# Sequence variants of a minibinder against a Phytoplasma NTP pyrophosphohydrolase

The target is a Phytoplasma protein classed among the NTP pyrophosphohydrolases, a group that includes oxidative damage repair enzymes.

Target sequence: MCCYIKKIRKKIGKDPLFSPGASIIVYEKNKYLLQLRKDFNIWGLHGGSMELGETGQEVAIRELKEETGLDTLKIHIFKTYSGKEFKIIYPNGDIVYPIVMAFIVTKTQGQITKLNKEVLELKWFHEKDLPIENMMTIDKIFLKDFLKDKNKILNN

Starting minibinder, 88 residues: MELILDKDSKLFLKLDSGEIKDITNQAKAHIRKLLFEAEGINAENAKIKIKSIKLDDDGNVEGRAEYTSPDGESFDVEFMYPVSDSLN

Computed backbone of the complex, before any changes:
């Protein structure tokens, strides 16, 4: 949980909180980069919470670098996800409504390096091997939407 | 001691003795309590699907589930409770 969210929780207690952030599909050379996260032990997309002063693109680039070690060379805004189907209730009773700026990264640079202790593994998946049905709700919806519209967005 | 989540969202606890306990209802009871305490949701007749699980180093059952209301709306719930609650 980011420093900003921790500070806001001290002020508002258990009241529901909007949380802006980014989510990233990395699609390069017809493969998808996913991460296996420690806290859920499932495969998912990259992303995280926005810090004060960042643009959506800045948080996406920063989170990808932190999680994978990769620099971003080409990035596209895809859409924004919000609303009640993305609500998360945490074990302590905290309620969060994410506002997710979803990005597609189509070109990266550098070597994959696991810099983030919360990431257990990074792996490139072919489309047919994507574990979509076992992903968290936002990752599942975002990935399904991208797969539907991929050819239009990327100009083959 | 080991947790096993099957394909039908049934949760089992395998004890060091080799005994296997179905703890699905205990896990769902904790999830329903969390839903009620956090938002006043009465989830007795709602669909709860446990999607991921682990037993942490402190002996807690940790996981994520999907709550689906009777009218079909759904969201994610993260949950955690001491595994000892499932042993009674």
């Amino acid at each position: 949980m980011c420093c900003y969210i921790k500070k806001i929780r001290k002020k508002i207690g258990k009241d529901p909180l909007f949380s802006p952030g980014a989510s990233i599909i990395v699609y390069e050379k017809n493969k998808y980069l996913l991460q296996l996260r420690k806290d859920f032990n499932i495969w998912g997309l990259h992303g995280g919470s926005m810090e004060l002063g960042e643009t959506g693109q800045e948080v996406a680039i920063r989170e990808l670098k932190e999680e994978t070690g990769l620099d971003t060379l080409k990035i596209h805004i895809f859409k924004t996800y919000s609303g009640k189907e993305f609500k998360i209730i945490y074990p302590n009773g905290d309620i969060v409504y994410p506002i997710v700026m979803a990005f597609i990264v189509t070109k990266t640079q550098g070597q994959i390096t696991k810099l983030n202790k919360e990431v257990l593994e990074l792996k490139w998946f072919h489309e047919k091997d994507l574990p979509i049905e076992n992903m968290m709700t936002i990752d599942k919806i975002f990935l399904k939407d991208f797969l539907k519209d991929k050819n239009k967005i990327l100009n083959n | 001691m080991e947790l096993i989540l099957d394909k039908d969202s049934k949760l089992f606890l395998k004890l060091d003795s080799g005994e296997i306990k179905d703890i699905t209802n205990q896990a769902k009871a904790h999830i329903r309590k969390l839903l009620f305490e956090a938002e006043g949701i009465n989830a007795e007749n709602a669909k709860i699907k446990i999607k991921s699980i682990k037993l942490d180093d402190d002996g807690n059952v940790e996981g994520r589930a999907e709550y689906t209301s009777p009218d079909g709306e759904s969201f994610d719930v993260e949950f955690m409770y001491p595994v000892s609650d499932s042993l009674n």

The site centers on target residues Lys87 to Pro91, which offer a strand edge for backbone pairing and the nonpolar surfaces of Ile88, Ile89, Tyr90 and Pro91. Target Phe40, Ile42 and Met136 add further hydrophobic surface, while Lys84, Lys87, Glu133 and Lys140 supply charges. The starting binder pairs its strand 6 with that edge, and its helix 1 and strands 4 and 5 meet the surrounding surface.

All structures here are computed models, so every effect on binding is a prediction rather than a measurement. Each step makes one mutation in the working design, meaning the best binder so far, and is compared with it.

## 1. Leu34Phe

Leu34Phe, in helix 1, scores far below the starting design. The leucine rests against target Ile89 and Pro91, whereas the phenylalanine variant cannot be placed reliably on the target. The ring may be too bulky for this spot, and Leu34 stays.

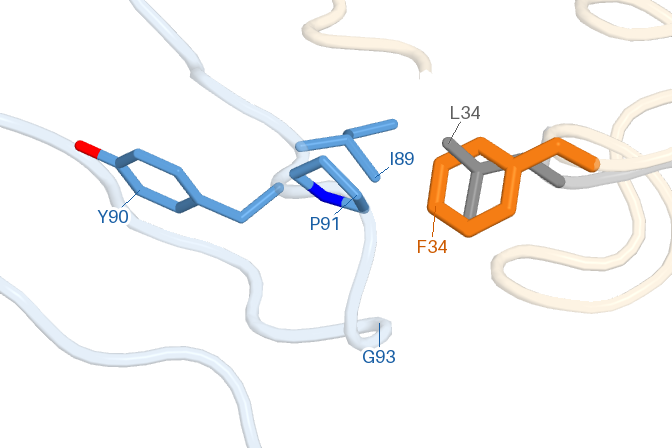
Leu34Phe near target Ile89, Tyr90, Pro91 and Gly93, with the old side chain in gray, the new one in orange and target residues in blue. Dashes in these pictures mark polar contacts in a single prediction; a bond that most other predictions lack is treated as absent in the text.

## 2. Glu78Trp

With Glu78Trp in strand 6, the binder scores far below the starting design. Glu78 lies against target Phe40, Tyr90 and Pro91 and shares a backbone hydrogen bond with target Ile89. Such neighbors might be expected to welcome an aromatic residue, yet no dependable binding mode emerges, perhaps because the fused rings of tryptophan need too much room.

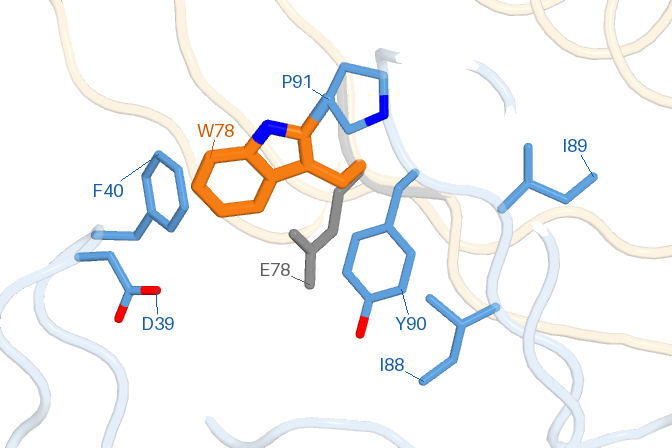
Glu78Trp beside target Phe40, Ile88, Ile89, Tyr90 and Pro91.

## 3. Glu73Arg

The charge reversal Glu73Arg, also in strand 6, scores far below the starting design. Glu73 forms a salt bridge with target Lys84, and with arginine the binder's position becomes uncertain. Turning an attraction into a repulsion between positive groups is a plausible cause.

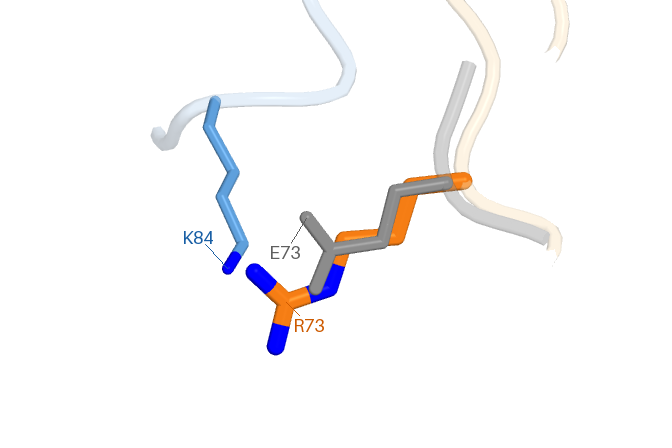
Glu73Arg and target Lys84, with the variant superimposed on the earlier design's pose.

## 4. Glu78Phe

Glu78Phe scores far above the starting design and becomes the working design. The phenylalanine preserves the backbone bond to target Ile89 and the contacts with target Phe40, Tyr90 and Pro91, and it also reaches target Ile42, Ile88 and Met136. A single nonpolar ring appears to fill a hydrophobic pocket that suits neither the charge of glutamate nor the bulk of tryptophan.

Nearby, binder Lys51 trades a hydrogen bond to the target Met135 backbone for a salt bridge with target Glu133. Binder Lys54 meets target Asn41, and binder Glu62 bonds to the backbone of target Phe40, which binder Arg64 no longer contacts.

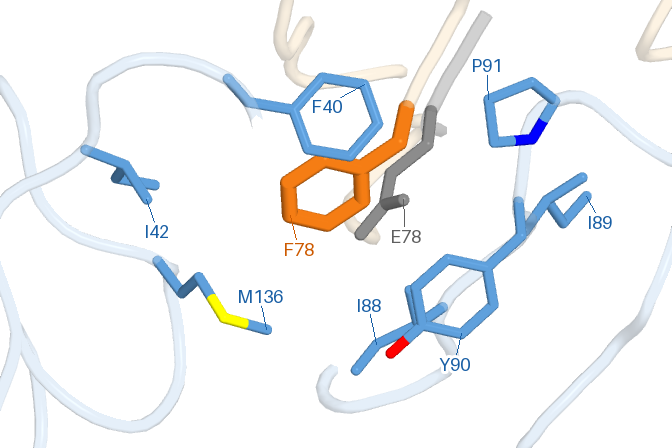
Glu78Phe among target Phe40, Ile42, Ile88, Tyr90, Pro91 and Met136.

## 5. Glu62Lys

In strand 5, Glu62Lys scores above the working design and is carried forward. Both side chains lie against target Phe40, but the hydrogen bond moves from the backbone of that residue to the backbone of target Asp39. Lysine can donate to a carbonyl oxygen, and its positive charge may be better suited to the neighborhood of an aspartate.

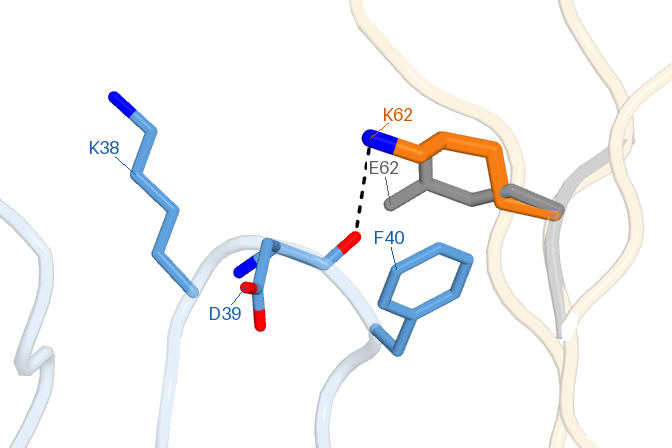
Glu62Lys next to target Lys38, Asp39 and Phe40.

## 6. Leu34Phe

Leu34Phe, now in a binder carrying Phe78 and Lys62, scores far below the working design. This time the ring is modeled against target Ile89, Pro91 and Gly93. However, binder Ala38 loses its contact with target Gly93, and binder Glu39 its packing against target Lys87. The larger residue seems to make room at the expense of its neighbors on helix 1.

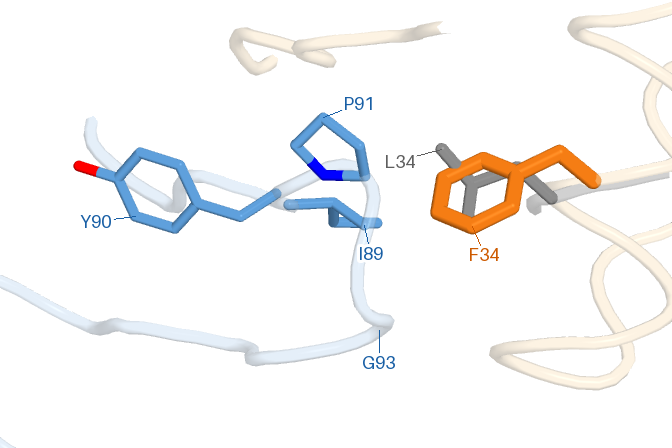
Leu34Phe with target Ile89, Tyr90, Pro91 and Gly93.

## 7. Glu66Ala

Trimming a strand 5 side chain with Glu66Ala gives a variant that scores far below the working design. Glu66 forms a salt bridge with target Lys140, while alanine makes no lasting contact. Binder Lys51 also loses its bridge to target Glu133 and sits close to the like charge of target Lys140, suggesting that the glutamate offsets a crowding of positive groups. Binder Glu39 and Lys54 lose packing too, although binder Val77 gains a contact with target Ile89.

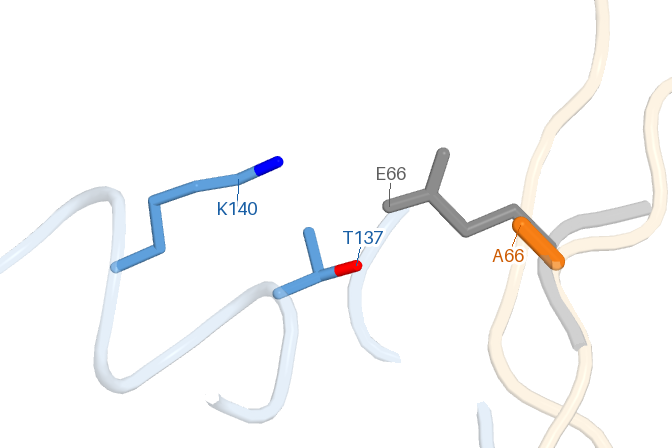
Glu66Ala near target Thr137 and Lys140.

## 8. Phe78Ser

Phe78Ser scores far below the working design. It removes the ring that nestles among target Phe40, Ile88, Tyr90, Pro91 and Met136, and the complex can no longer be modeled with confidence. A small polar side chain presumably leaves this pocket unfilled.

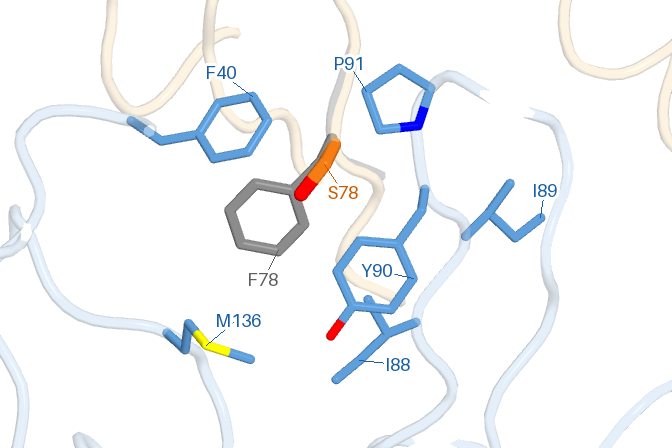
Phe78Ser, overlaid on the earlier design's pose, with target Phe40, Ile88, Tyr90, Pro91 and Met136.

## 9. Asp76Gln

Asp76Gln, in strand 6, scores about level with the working design and is not adopted. Backbone pairing with target Lys87 and Ile89 persists, but the aspartate's hydrogen bonds to the side chain and backbone of target Thr137 disappear. Binder Ser52 gains contact with target Phe40, while binder Ala38, Glu39 and Lys51 give up contacts. The bonds to target Thr137 thus appear dispensable, at least with glutamine here.

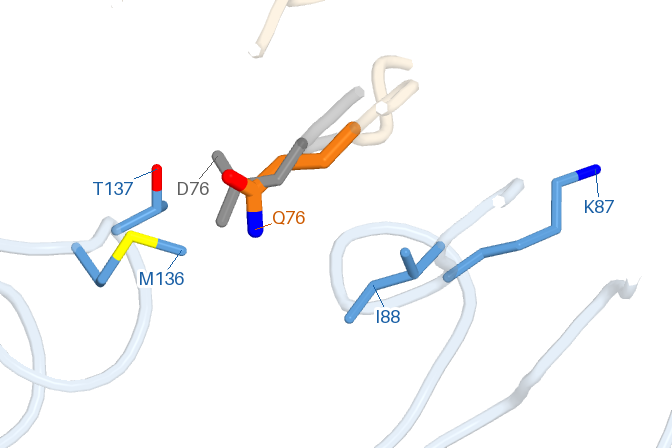
Asp76Gln alongside target Lys87, Ile88, Met136 and Thr137.

## 10. Asp76Asn

The Asp76Asn variant scores far below the working design. Asparagine retains the strand pairing and a hydrogen bond to target Thr137, losing only the bond to that residue's backbone. Glutamine lacks the same bond and the same charge without a penalty, so the contacts do not explain this result.

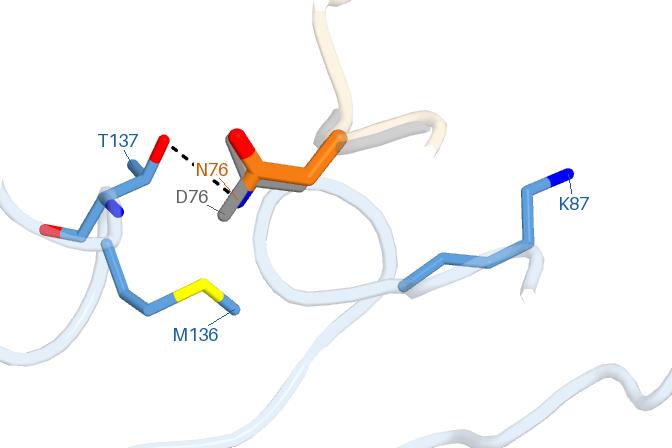
Asp76Asn near target Lys87, Met136 and Thr137.

## 11. Glu39Ala

On helix 1, Glu39Ala scores on a par with the working design, which stays as it is. Glu39 forms a salt bridge with target Lys87 and leans on target Ile95, whereas alanine only grazes target Ile89 and Ile95. The bridge seems to add little, as is common for surface charge pairs that compete with water.

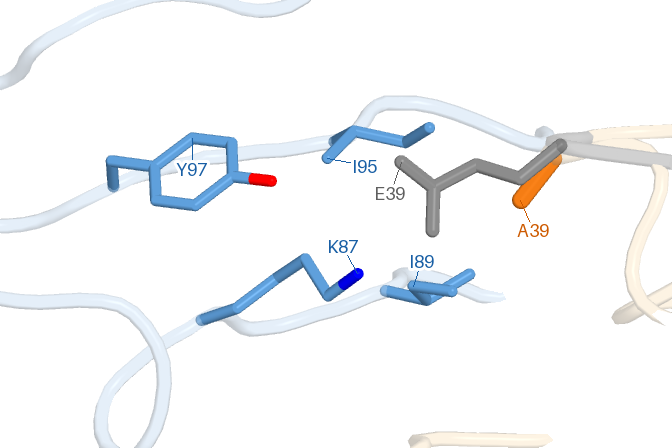
Glu39Ala with target Lys87, Ile89, Ile95 and Tyr97.

## 12. Ser74Ala

Ser74Ala, in strand 6, scores about the same as the working design and is not kept. Serine and alanine both make only glancing contact with target Lys84 and Glu85, so the hydroxyl probably has little role at the interface.

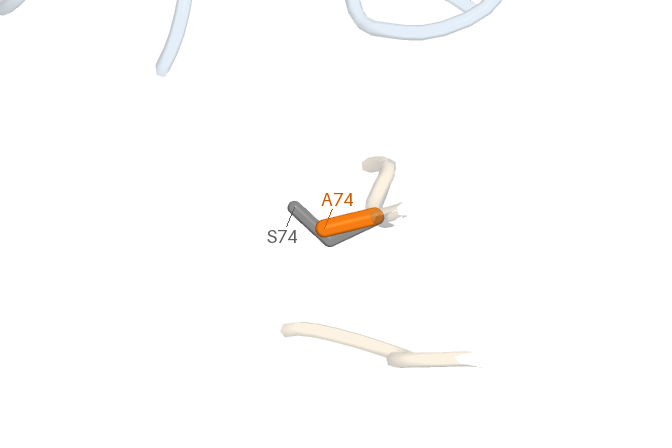
Ser74Ala, with no target residue near enough to be drawn.

## 13. Leu34Ala

With Leu34Ala, the binder scores far below the working design. Alanine has no steady hold on target Ile89 or Pro91, and binder Ala38 shifts its contact from target Gly93 to Ile89. Together with the phenylalanine results, this suggests a narrow size preference, in which leucine reaches the hydrophobic surface without crowding it.

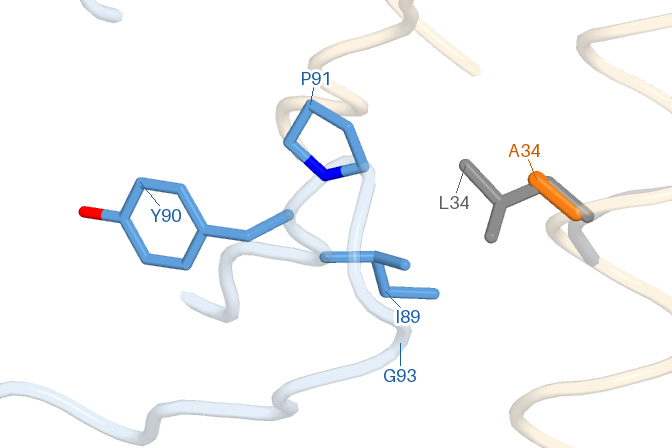
Leu34Ala opposite target Ile89, Tyr90, Pro91 and Gly93.

## 14. Arg64Leu

Arg64Leu, in strand 5, scores above the working design and is retained alongside Phe78 and Lys62. Leucine keeps the contacts with target Ile42 and Met136 but gives up arginine's hydrogen bonds to the backbone of target Glu133 and Met135. Binder Lys51 leaves its salt bridge with target Glu133 and forms hydrogen bonds with target Asn134, Met135 and Thr137. The gain may come from matching a nonpolar side chain to a nonpolar patch while Lys51 takes over the polar contacts with this loop.

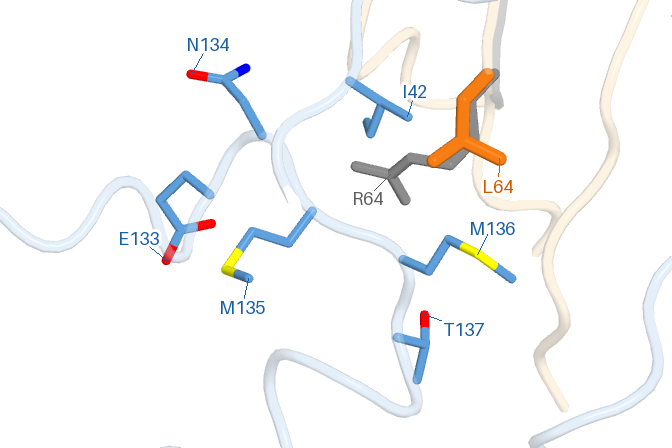
Arg64Leu beside target Ile42 and the stretch from Glu133 to Thr137.

## 15. Ala38Ser

The helix 1 mutation Ala38Ser scores roughly even with the working design, so alanine remains. Ala38 sits against target Gly93, while serine only brushes target Ile89, Gly93 and Ile95. Either small residue seems acceptable here.

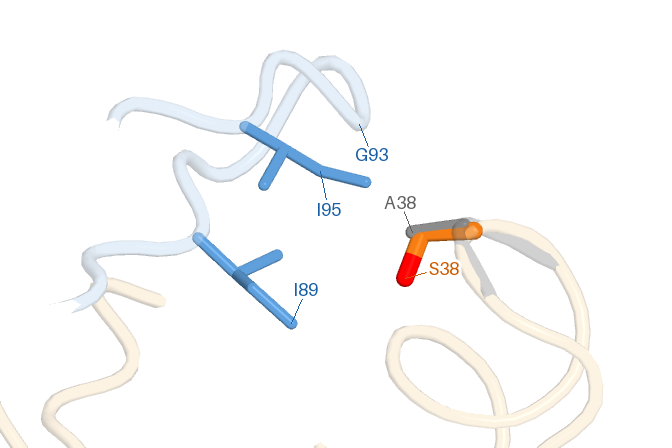
Ala38Ser near target Ile89, Gly93 and Ile95.

## 16. Asp76Leu

Asp76Leu scores far below the working design. Leucine maintains the backbone pairing and still touches target Thr137, but cannot hydrogen-bond to it. Binder Lys51 also loses its bonds to target Asn134, Met135 and Thr137. Since glutamine is tolerated without bonding to that threonine, the likelier problem is a nonpolar group disturbing the wider polar network.

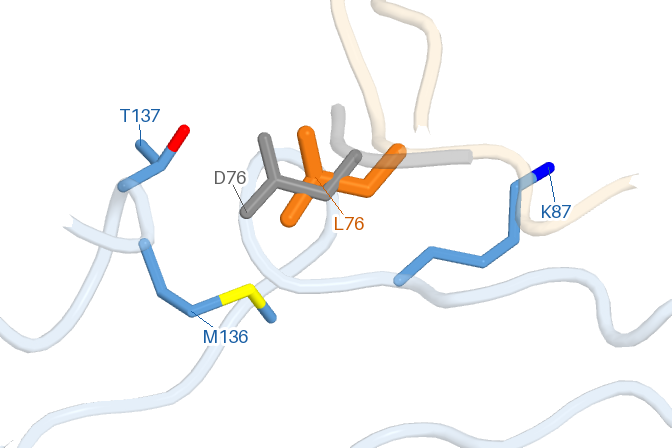
Asp76Leu with target Lys87, Met136 and Thr137.

## 17. Asp76Glu

Lengthening the side chain with Asp76Glu gives a binder that scores about level with the working design, and Asp76 stays. Glutamate preserves the strand pairing and the hydrogen bonds to target Thr137 and adds contact with target Met136, while binder Lys51 loses its bond to target Asn134. The site appears to have room for the longer acid.

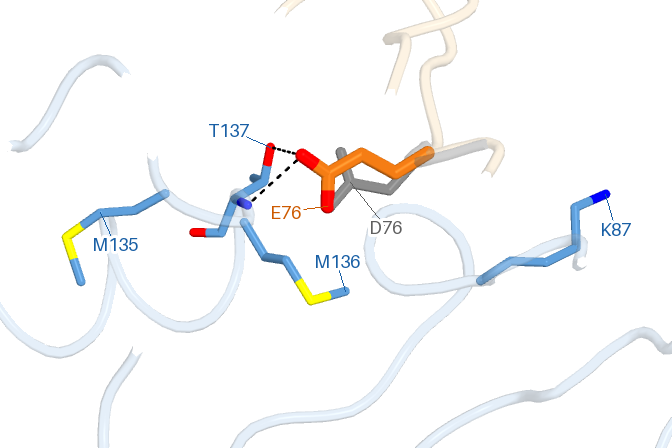
Asp76Glu next to target Lys87, Met135, Met136 and Thr137.

## 18. Phe78His

Phe78His scores below the working design. Histidine keeps the backbone bond to target Ile89 and the contacts with target Phe40, Tyr90 and Pro91, but misses target Ile88 and Met136. Elsewhere, binder Glu66 regains a salt bridge with target Lys140, and binder Lys51 loses its bond to target Asn134. The smaller, more polar ring probably fills the pocket only in part.

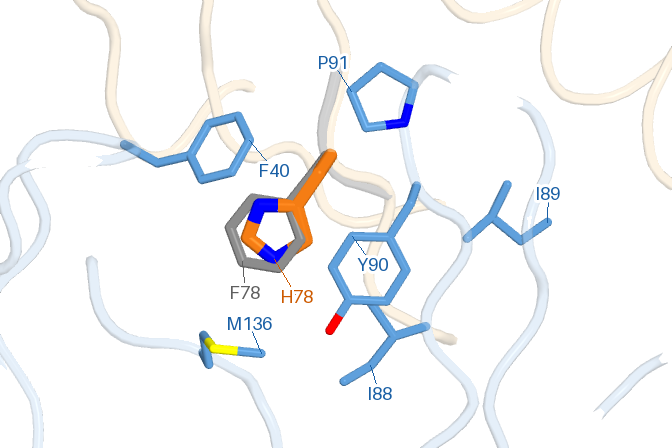
Phe78His among target Phe40, Ile88, Tyr90, Pro91 and Met136.

## The final design and what the target favors

The best design overall comes from step 14 and carries Glu62Lys, Arg64Leu and Glu78Phe. It scores far above the starting design, and its interface is predicted with confidence.

Final sequence: MELILDKDSKLFLKLDSGEIKDITNQAKAHIRKLLFEAEGINAENAKIKIKSIKLDDDGNVKGLAEYTSPDGESFDVFFMYPVSDSLN

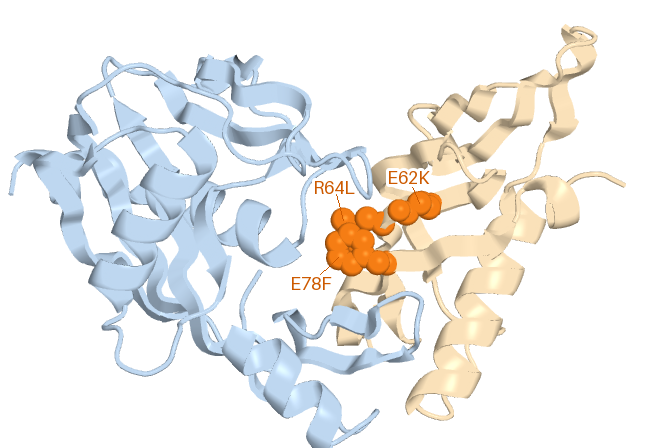
The final complex, with the target in pale blue, the binder in pale orange and the side chains that differ from the start as orange spheres.

The predictions favor a binder that pairs its strand 6 backbone with target Lys87 and Ile89 and surrounds that pairing with hydrophobic side chains of well-matched size. Binder position 78 does best with phenylalanine, set among target Phe40, Ile88, Tyr90, Pro91 and Met136. Histidine is less favorable, and glutamate, serine and tryptophan much less so. Binder position 34 calls for leucine against target Ile89 and Pro91, with both alanine and phenylalanine to be avoided. On strand 5, leucine is preferred to arginine at position 64, and lysine to glutamate at position 62.

Charged contacts differ in their predicted value. The models favor keeping binder Glu73 opposite target Lys84, though only a charge reversal is tested there. They also favor Glu66, although its bridge to target Lys140 is not a steady feature of the final design. By contrast, binder positions 39 and 74 tolerate alanine, and position 38 tolerates serine. Near target Thr137, binder position 76 accepts aspartate, glutamate or glutamine, but polarity alone is not enough, since asparagine, like leucine, is predicted to weaken binding sharply.